Side-chain changes in a nanobody against a bacterial adrenodoxin-like protein

The starting design was a 126-residue nanobody, modelled against a largely acidic, loop-rich face of a bacterial adrenodoxin-like protein. All structures and outcomes here came from computation and remain unverified by experiment. Numbering runs sequentially along each chain rather than by an antibody scheme.

Target: MPKVTFQPSGKVVEVETDTSVLEAALENDIHLEHACGGFAACTTCHVLVEAGSENLSEIEEDEEDMLDTVEGGTLRSRLGCQARIQDDVIVTIPMTPY

Starting nanobody: QVQLQESGGGLVQAGGSLRLSCAASERDAKILLMGWFRQGPGKEREFAAAIIVKVGTTYYADSVKGRFTISRDNDKNTVYLQMNSLKPDDTAVYYCAALVRRYDYYRGRDVHETYWGQGTQVTVSS

The two are predicted to dock like this:
């Protein structure tokens, strides 16, 4: 089963493939903001991919459009609700949701 | 393709209850997440509630937490939104949403897409 490491807490969880980063957090009592409920309509579930970006689902148009609105977004940016885990990944939950 | 059909909207007095339904039909697609959004007069569409289909985990917007309950019929791809203690501010068009995984022949891979219902009006009077 894929392992997801959440920083800065350091918590590691095992999930089934195609689980979203948001779903992994919700199911394991890890706080990740999700004002749009996981349907790519906001940026509060924004995470930074530290390692394993190739192990996340491809960015779809809706996610890409939303990420374009993130001030200070980087090439490591994903929406946690849209990034689906295919293998091991390390992500950072920003201290301030965007 | 996925088609979503909402029902159950209507007029209710403040303090009352309504139950919305959303039936999903799909071919060659897997529904991963279902939920409800709402759009009040002059407002942006906002999230209300969602359920993770595989595991049944539910979560809610703060504005409805404790008053709304999302649930799912395991065998019918139907989700429900039980709305209790309704307030005039809950007046909105309520939209069902589904996030699905399907194979895209043009991209040669699975893709994830969101489908939306047509909406059902809920009106809460004083």
């Amino acid at each position: 089963m894929p392992k997801v490491t959440f920083q800065p807490s350091g918590k590691v969880v095992e999930v089934e493939t195609d689980t979203s980063v948001l779903e992994a957090a919700l199911e394991n009592d890890i706080h990740l903001e999700h004002a749009c409920g996981g349907f790519a309509a906001c940026t509060t579930c924004h995470v930074l991919v530290e390692a394993g970006s190739e192990n996340l689902s491809e960015i779809e148009e809706d996610e890409e459009d939303m990420l374009d609105t993130v001030e200070g977004g980087t090439l490591r940016s994903r929406l946690g609700c849209q990034a689906r885990i295919q293998d091991d990944v390390i992500v950072t939950i920003p201290m301030t949701p965007y | 393709q996925v088609q979503l059909q909402e029902s159950g909207g209507g007029l209710v007095q403040a303090g009352g209850s309504l139950r919305l339904s959303c039936a999903a039909s799909e071919r060659d697609a897997k529904i991963l997440l279902m939920g409800w959004f709402r759009q009040g007069p002059g407002k942006e569409r906002e999230f209300a509630a969602a359920i993770i289909v595989k595991v049944g985990t539910t979560y809610y917007a703060d504005s409805v937490k404790g008053r709304f309950t999302i649930s799912r019929d395991n065998d019918k791809n139907t989700v429900y939104l039980q709305m209790n203690s309704l307030k005039p501010d809950d007046t909105a068009v309520y939209y069902c949403a589904a996030l699905v995984r399907r194979y895209d022949y043009y991209r040669g891979r699975d893709v994830h897409e969101t489908y939306w219902g047509q909406g059902t009006q809920v009106t809460v009077s004083s």

The nanobody gathered Leu33, Phe37, Phe47, Tyr59, Ala97, Leu99 and Thr114 around a target loop running from His34 to Phe39. CDR2 also reached the target's Glu16 and helical Glu23, while CDR3 met its Asp18, Glu58, Glu60 and Arg84. Each variant was built on the best design so far, called the working design.

In silico, the G35Y/L99Y/R109E variant's affinity declined relative to the starting design. Gly35 in CDR1 had grazed the target's Phe39, Leu99 in CDR3 had rested against it, and Arg109 had formed a salt bridge with the target's Glu60. The variant could not be placed reliably. The tyrosines may have crowded Phe39, and the glutamate may have been repelled, but these effects were not separated.

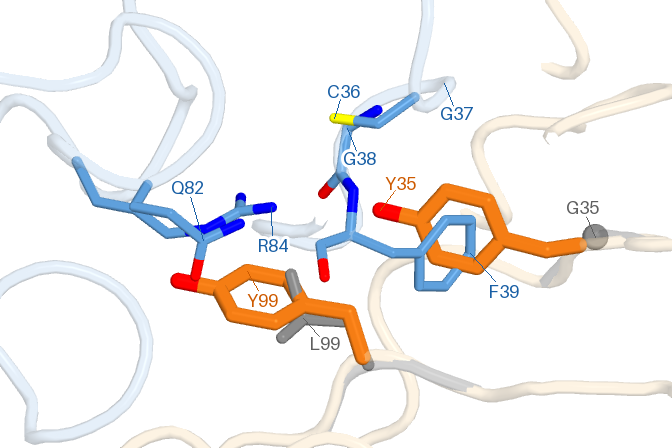
L99Y and G35Y overlaid on the earlier pose near the target's Phe39, with old side chains gray, new ones orange and target residues blue. Here and below, any dashes link polar atoms that lie close in one sampled model; a bond that most other predictions lack is treated as absent in the text.

Consider L32Y, which was predicted to worsen binding greatly. Leu32 in CDR1 had lain against the target's Arg84. With tyrosine there, the model found no dependable pose, leaving no contacts to explain the loss.

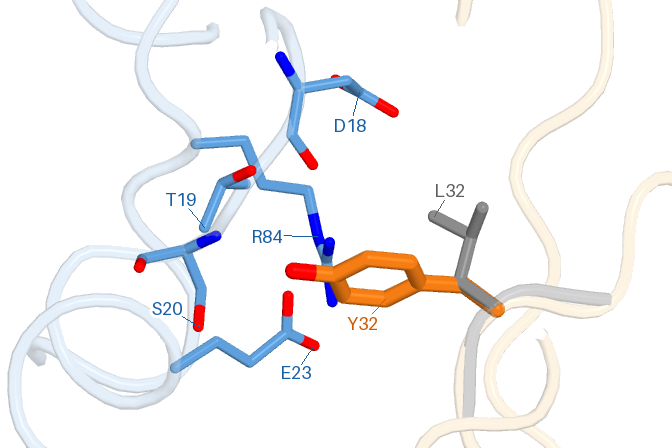
L32Y overlaid on the earlier pose near the target's Asp18 and Arg84.

Following I52K, predicted binding was sharply reduced. Ile52 in CDR2 had leaned on the target's Glu23, and the variant's placement was uncertain. Lysine might seem a natural partner for glutamate, but the shape of isoleucine perhaps mattered more than charge.

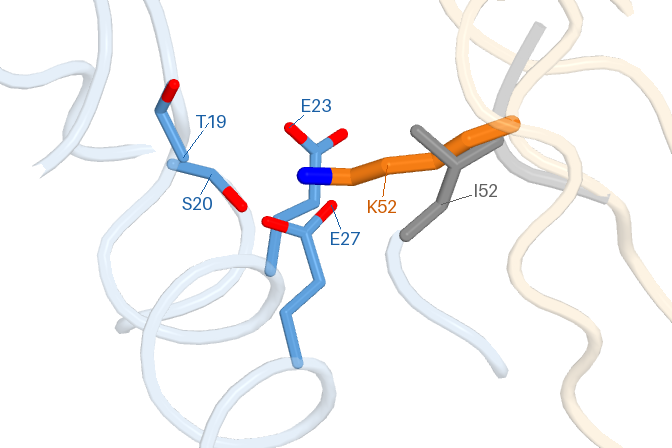
I52K overlaid on the earlier pose near the target's Glu23 and Glu27.

In silico, the R101K/V111H/H112Q variant's affinity improved, and it became the working design. All these changes lay in CDR3. Lys101 kept arginine's salt bridge to the target's Asp18, and His111 added a hydrogen bond to Glu60, which valine had only pressed against. Gln112 gave up histidine's hydrogen bond to Asp18, kept the backbone bond to Glu60, and hydrogen-bonded to the target's Gln82 and Arg84. The binder's Arg109 also gained a salt bridge to Glu58. Better polar pairing plausibly helped, though no single change could be credited.

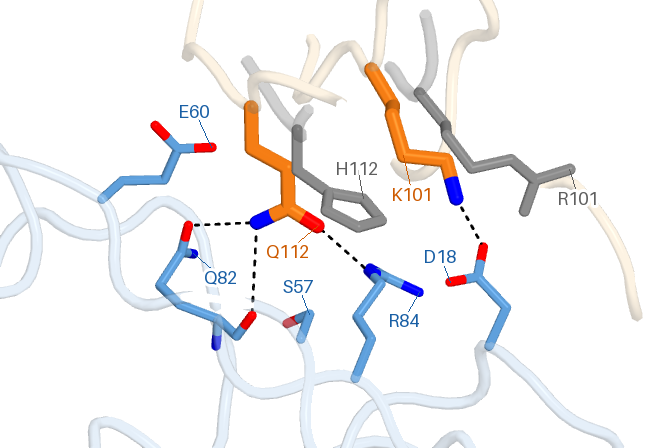
H112Q and R101K beside the target's Asp18, Glu60, Gln82 and Arg84.

Consider Y59K/Q112R, which was expected to improve binding and was carried forward. Tyr59 in CDR2 had touched the target's Leu26, His34 and Gly37 and hydrogen-bonded to the Gly37 backbone. Lysine stayed against His34 and Gly37 and formed a salt bridge with the target's Glu33. Arg112 traded glutamine's bonds to Gln82 and Arg84 for a salt bridge with Glu60 and hydrogen bonds to the target's Ser57 and Glu58 backbone. Together, the added positive charges probably suited this acidic surface, although Arg112 came near the target's Arg78.

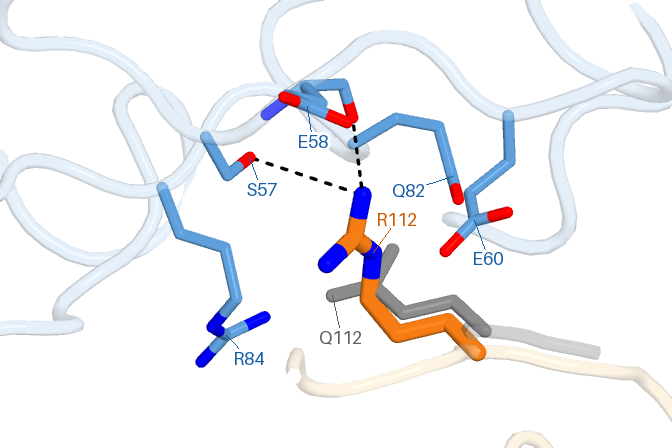
Q112R beside the target's Ser57, Glu58 and Glu60.

Following L32Y/L33I/K54P, modelled binding was greatly reduced, and no trustworthy pose emerged. In CDR1, Leu32 had touched the target's Arg84, and Leu33 its Gly38 and Phe39. Lys54 in CDR2 had formed salt bridges with the target's Glu16 and Glu27. Proline cannot make those and restricts the backbone, though this variant alone could not assign the blame.

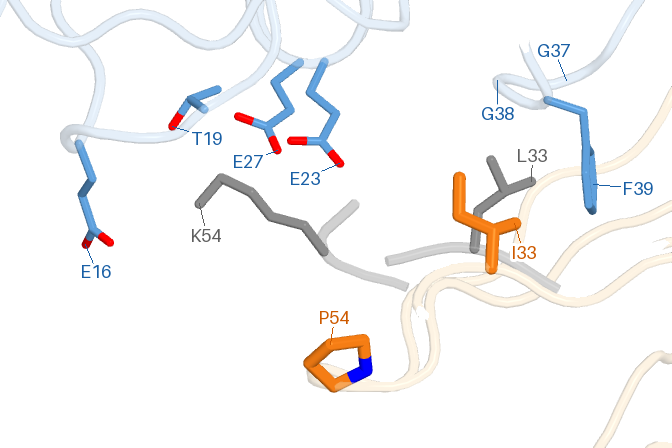
L33I and K54P near the target's Glu16, Glu27, Gly38 and Phe39.

In silico, the L33E variant's affinity fell far below the working design's. The binder's leucine had covered the target's Gly38 and Phe39, and the variant had no settled pose. A carboxylate would probably be costly to bury against a glycine and an aromatic ring.

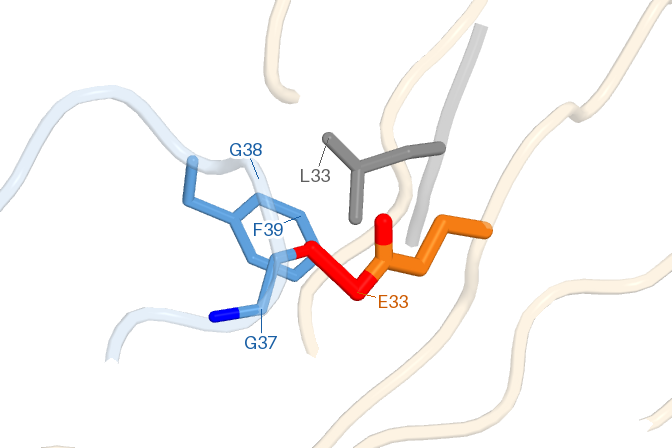
L33E beside the target's Gly38 and Phe39.

Consider L33M, which was predicted to weaken binding severely. The model could not place this variant with confidence either. Methionine kept the hydrophobic character of the leucine that had met the target's Gly38 and Phe39, suggesting that the spot also needed a compact, branched shape.

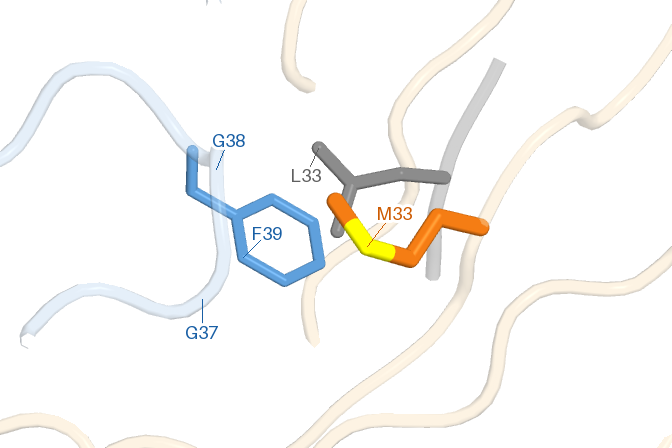
L33M beside the target's Gly38 and Phe39.

Following I52Q/T57A/D110Y, computed binding was much reduced. In CDR2, Gln52 left isoleucine's place on the target's Leu22 and Glu23 for Leu26, while Ala57 lost threonine's contact with Leu26. In CDR3, Tyr110 removed a negative charge near the target's Asp18 but only brushed that residue. The binder's Lys54 also lost its salt bridge to Glu16. A poorer CDR2 fit may have outweighed any relief from repulsion.

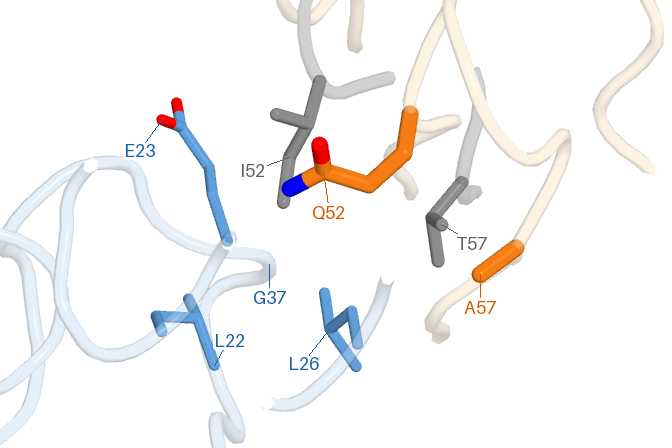
I52Q and T57A beside the target's Leu22, Glu23 and Leu26.

In silico, the G35P variant's affinity dropped steeply, and its pose was unresolved. The binder's Gly35 had made only glancing contact with the target's Phe39. Proline may have distorted the backbone there or taken up room that the ring needed.

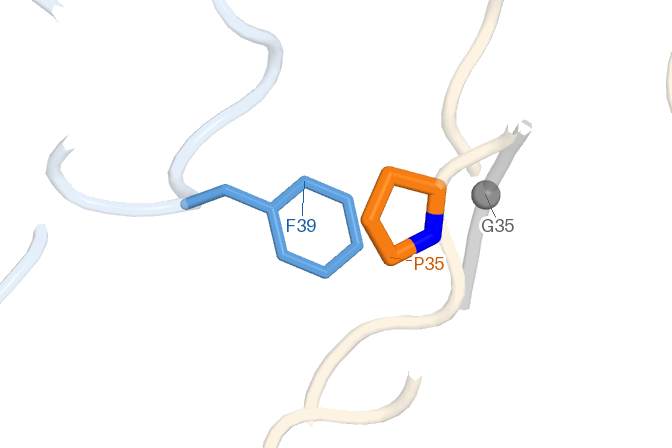
G35P overlaid on the earlier pose near the target's Phe39.

Consider V55L/R112G, which was expected to worsen binding markedly and gave no reliable pose. Val55 in CDR2 had sat against the target's Glu23 and Glu27, where leucine would add bulk. Glycine removed the Arg112 side chain that had engaged the target's Ser57 to Glu60 loop. Either could have been responsible.

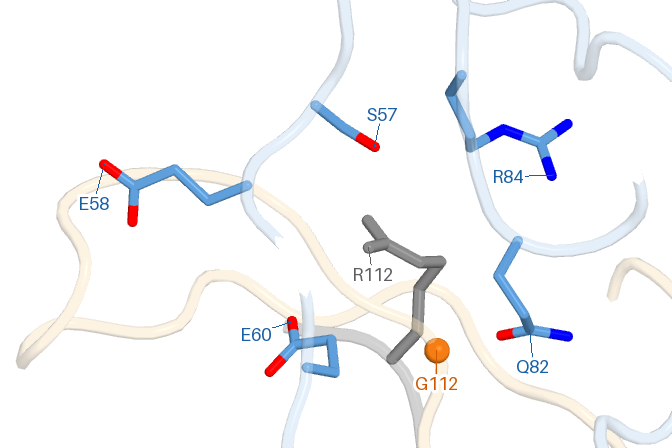
R112G overlaid on the earlier pose near the target's Ser57, Glu58 and Glu60.

Following I52V, predicted binding was heavily reduced, and the placement became uncertain. Valine is only one carbon smaller than the isoleucine that had touched the target's Leu22 and Glu23. Taken with the lysine and glutamine variants, this suggested a need for both isoleucine's reach and its nonpolar surface.

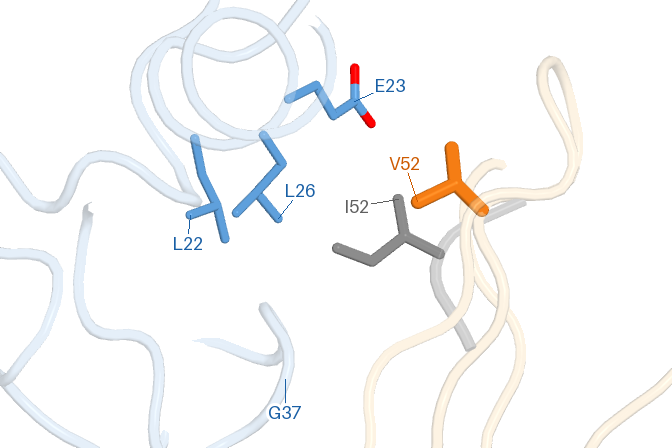
I52V beside the target's Leu22 and Glu23.

In silico, the T57E variant's affinity declined relative to the working design. Glutamate touched the target's Leu26 as threonine had, but found no charged partner, and the binder's Lys54 lost its salt bridge to Glu16. Extra negative charge near the acidic helix was a likely drawback.

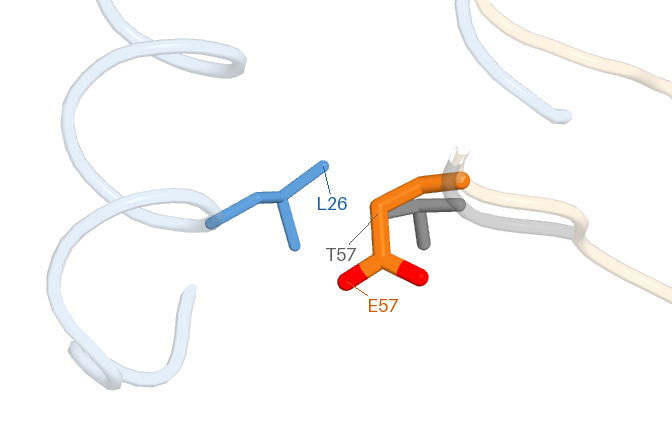
T57E beside the target's Leu26.

Consider L33I, which was predicted to improve binding and joined the working design. Isoleucine met the target's Gly38 and Phe39 just as leucine had, so the contacts did not explain the gain. Branching closer to the backbone may have given a snugger or steadier fit.

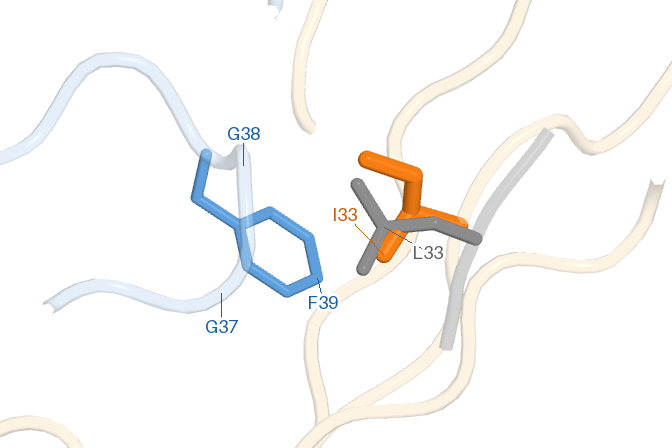
L33I beside the target's Gly38 and Phe39.

Following L32Y on this background, modelled binding was enhanced, and the change was kept. Tyrosine preserved leucine's contact with the target's Arg84 and also lay against Asp18, hydrogen-bonding to it. The binder's Lys30 gained a salt bridge to Asp18, and its Asp110 no longer sat close to that like charge. The same change had been strongly unfavorable in the starting design, so its value apparently depended on the intervening changes. This variant also differed from L32Y/L33I/K54P only at position 54, which implicated the proline in that earlier loss.

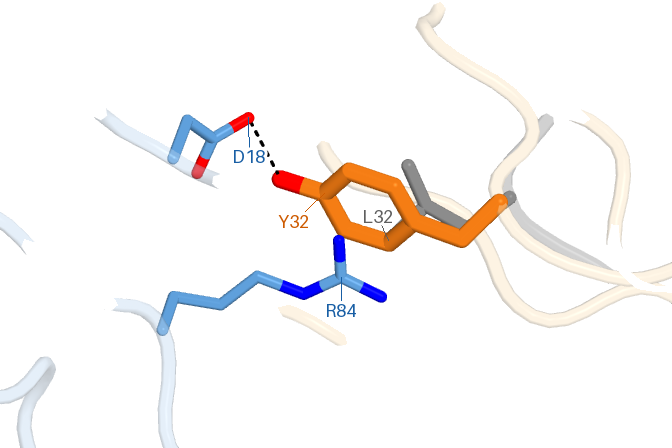
L32Y beside the target's Asp18 and Arg84.

In silico, the Y32L/K59Y/H111V variant's affinity fell far short of the working design's, with no credible pose. These returns to starting residues removed the side chains that had hydrogen-bonded to the target's Asp18 and Glu60 and formed a salt bridge with its Glu33. The result fitted a role for those polar contacts without ranking them.

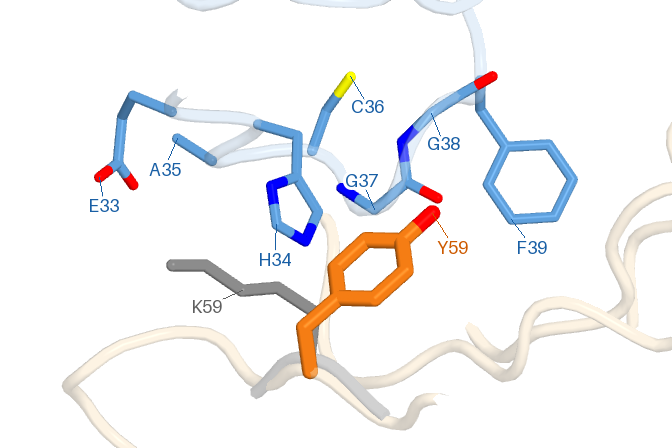
K59Y overlaid on the earlier pose near the target's Glu33, His34 and Gly37.

The best design overall carried L32Y/L33I/Y59K/R101K/V111H/H112R. It was predicted to bind far better than the start, with a confidently modelled interface.

Final nanobody: QVQLQESGGGLVQAGGSLRLSCAASERDAKIYIMGWFRQGPGKEREFAAAIIVKVGTTKYADSVKGRFTISRDNDKNTVYLQMNSLKPDDTAVYYCAALVKRYDYYRGRDHRETYWGQGTQVTVSS

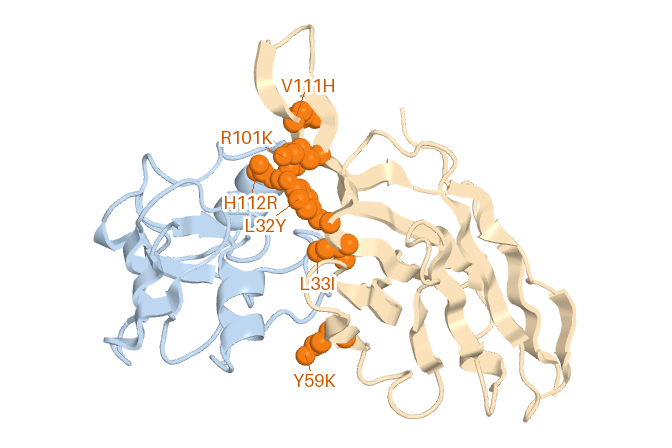
The final complex, with the target pale blue, the binder pale orange and side chains that differ from the start as orange spheres.

The predictions favored a close-fitting, mostly nonpolar cradle for the target's Phe39 and the loop before it, built from the binder's Ile33, Phe37, Phe47, Ala50, Ala97, Leu99 and Thr114, with glycine left at 35. Against the target's helix, they favored keeping Ile52, with Val55 and Thr57 alongside.

Around that core, they favored positive charges and hydrogen-bond donors facing the target's acids: binder Lys54 toward Glu16 and Glu27, Lys59 toward Glu33, Lys30 and Lys101 toward Asp18, and Arg109, His111 and Arg112 toward the Ser57 to Glu60 loop. Several of these were only tested in combination, and Tyr32 helped only once other changes were in place. The predictions argued against glutamate at binder positions 33 and 57, proline at 35 and 54, and even the mild-looking L33M and I52V, where shape seemed to count as much as chemistry.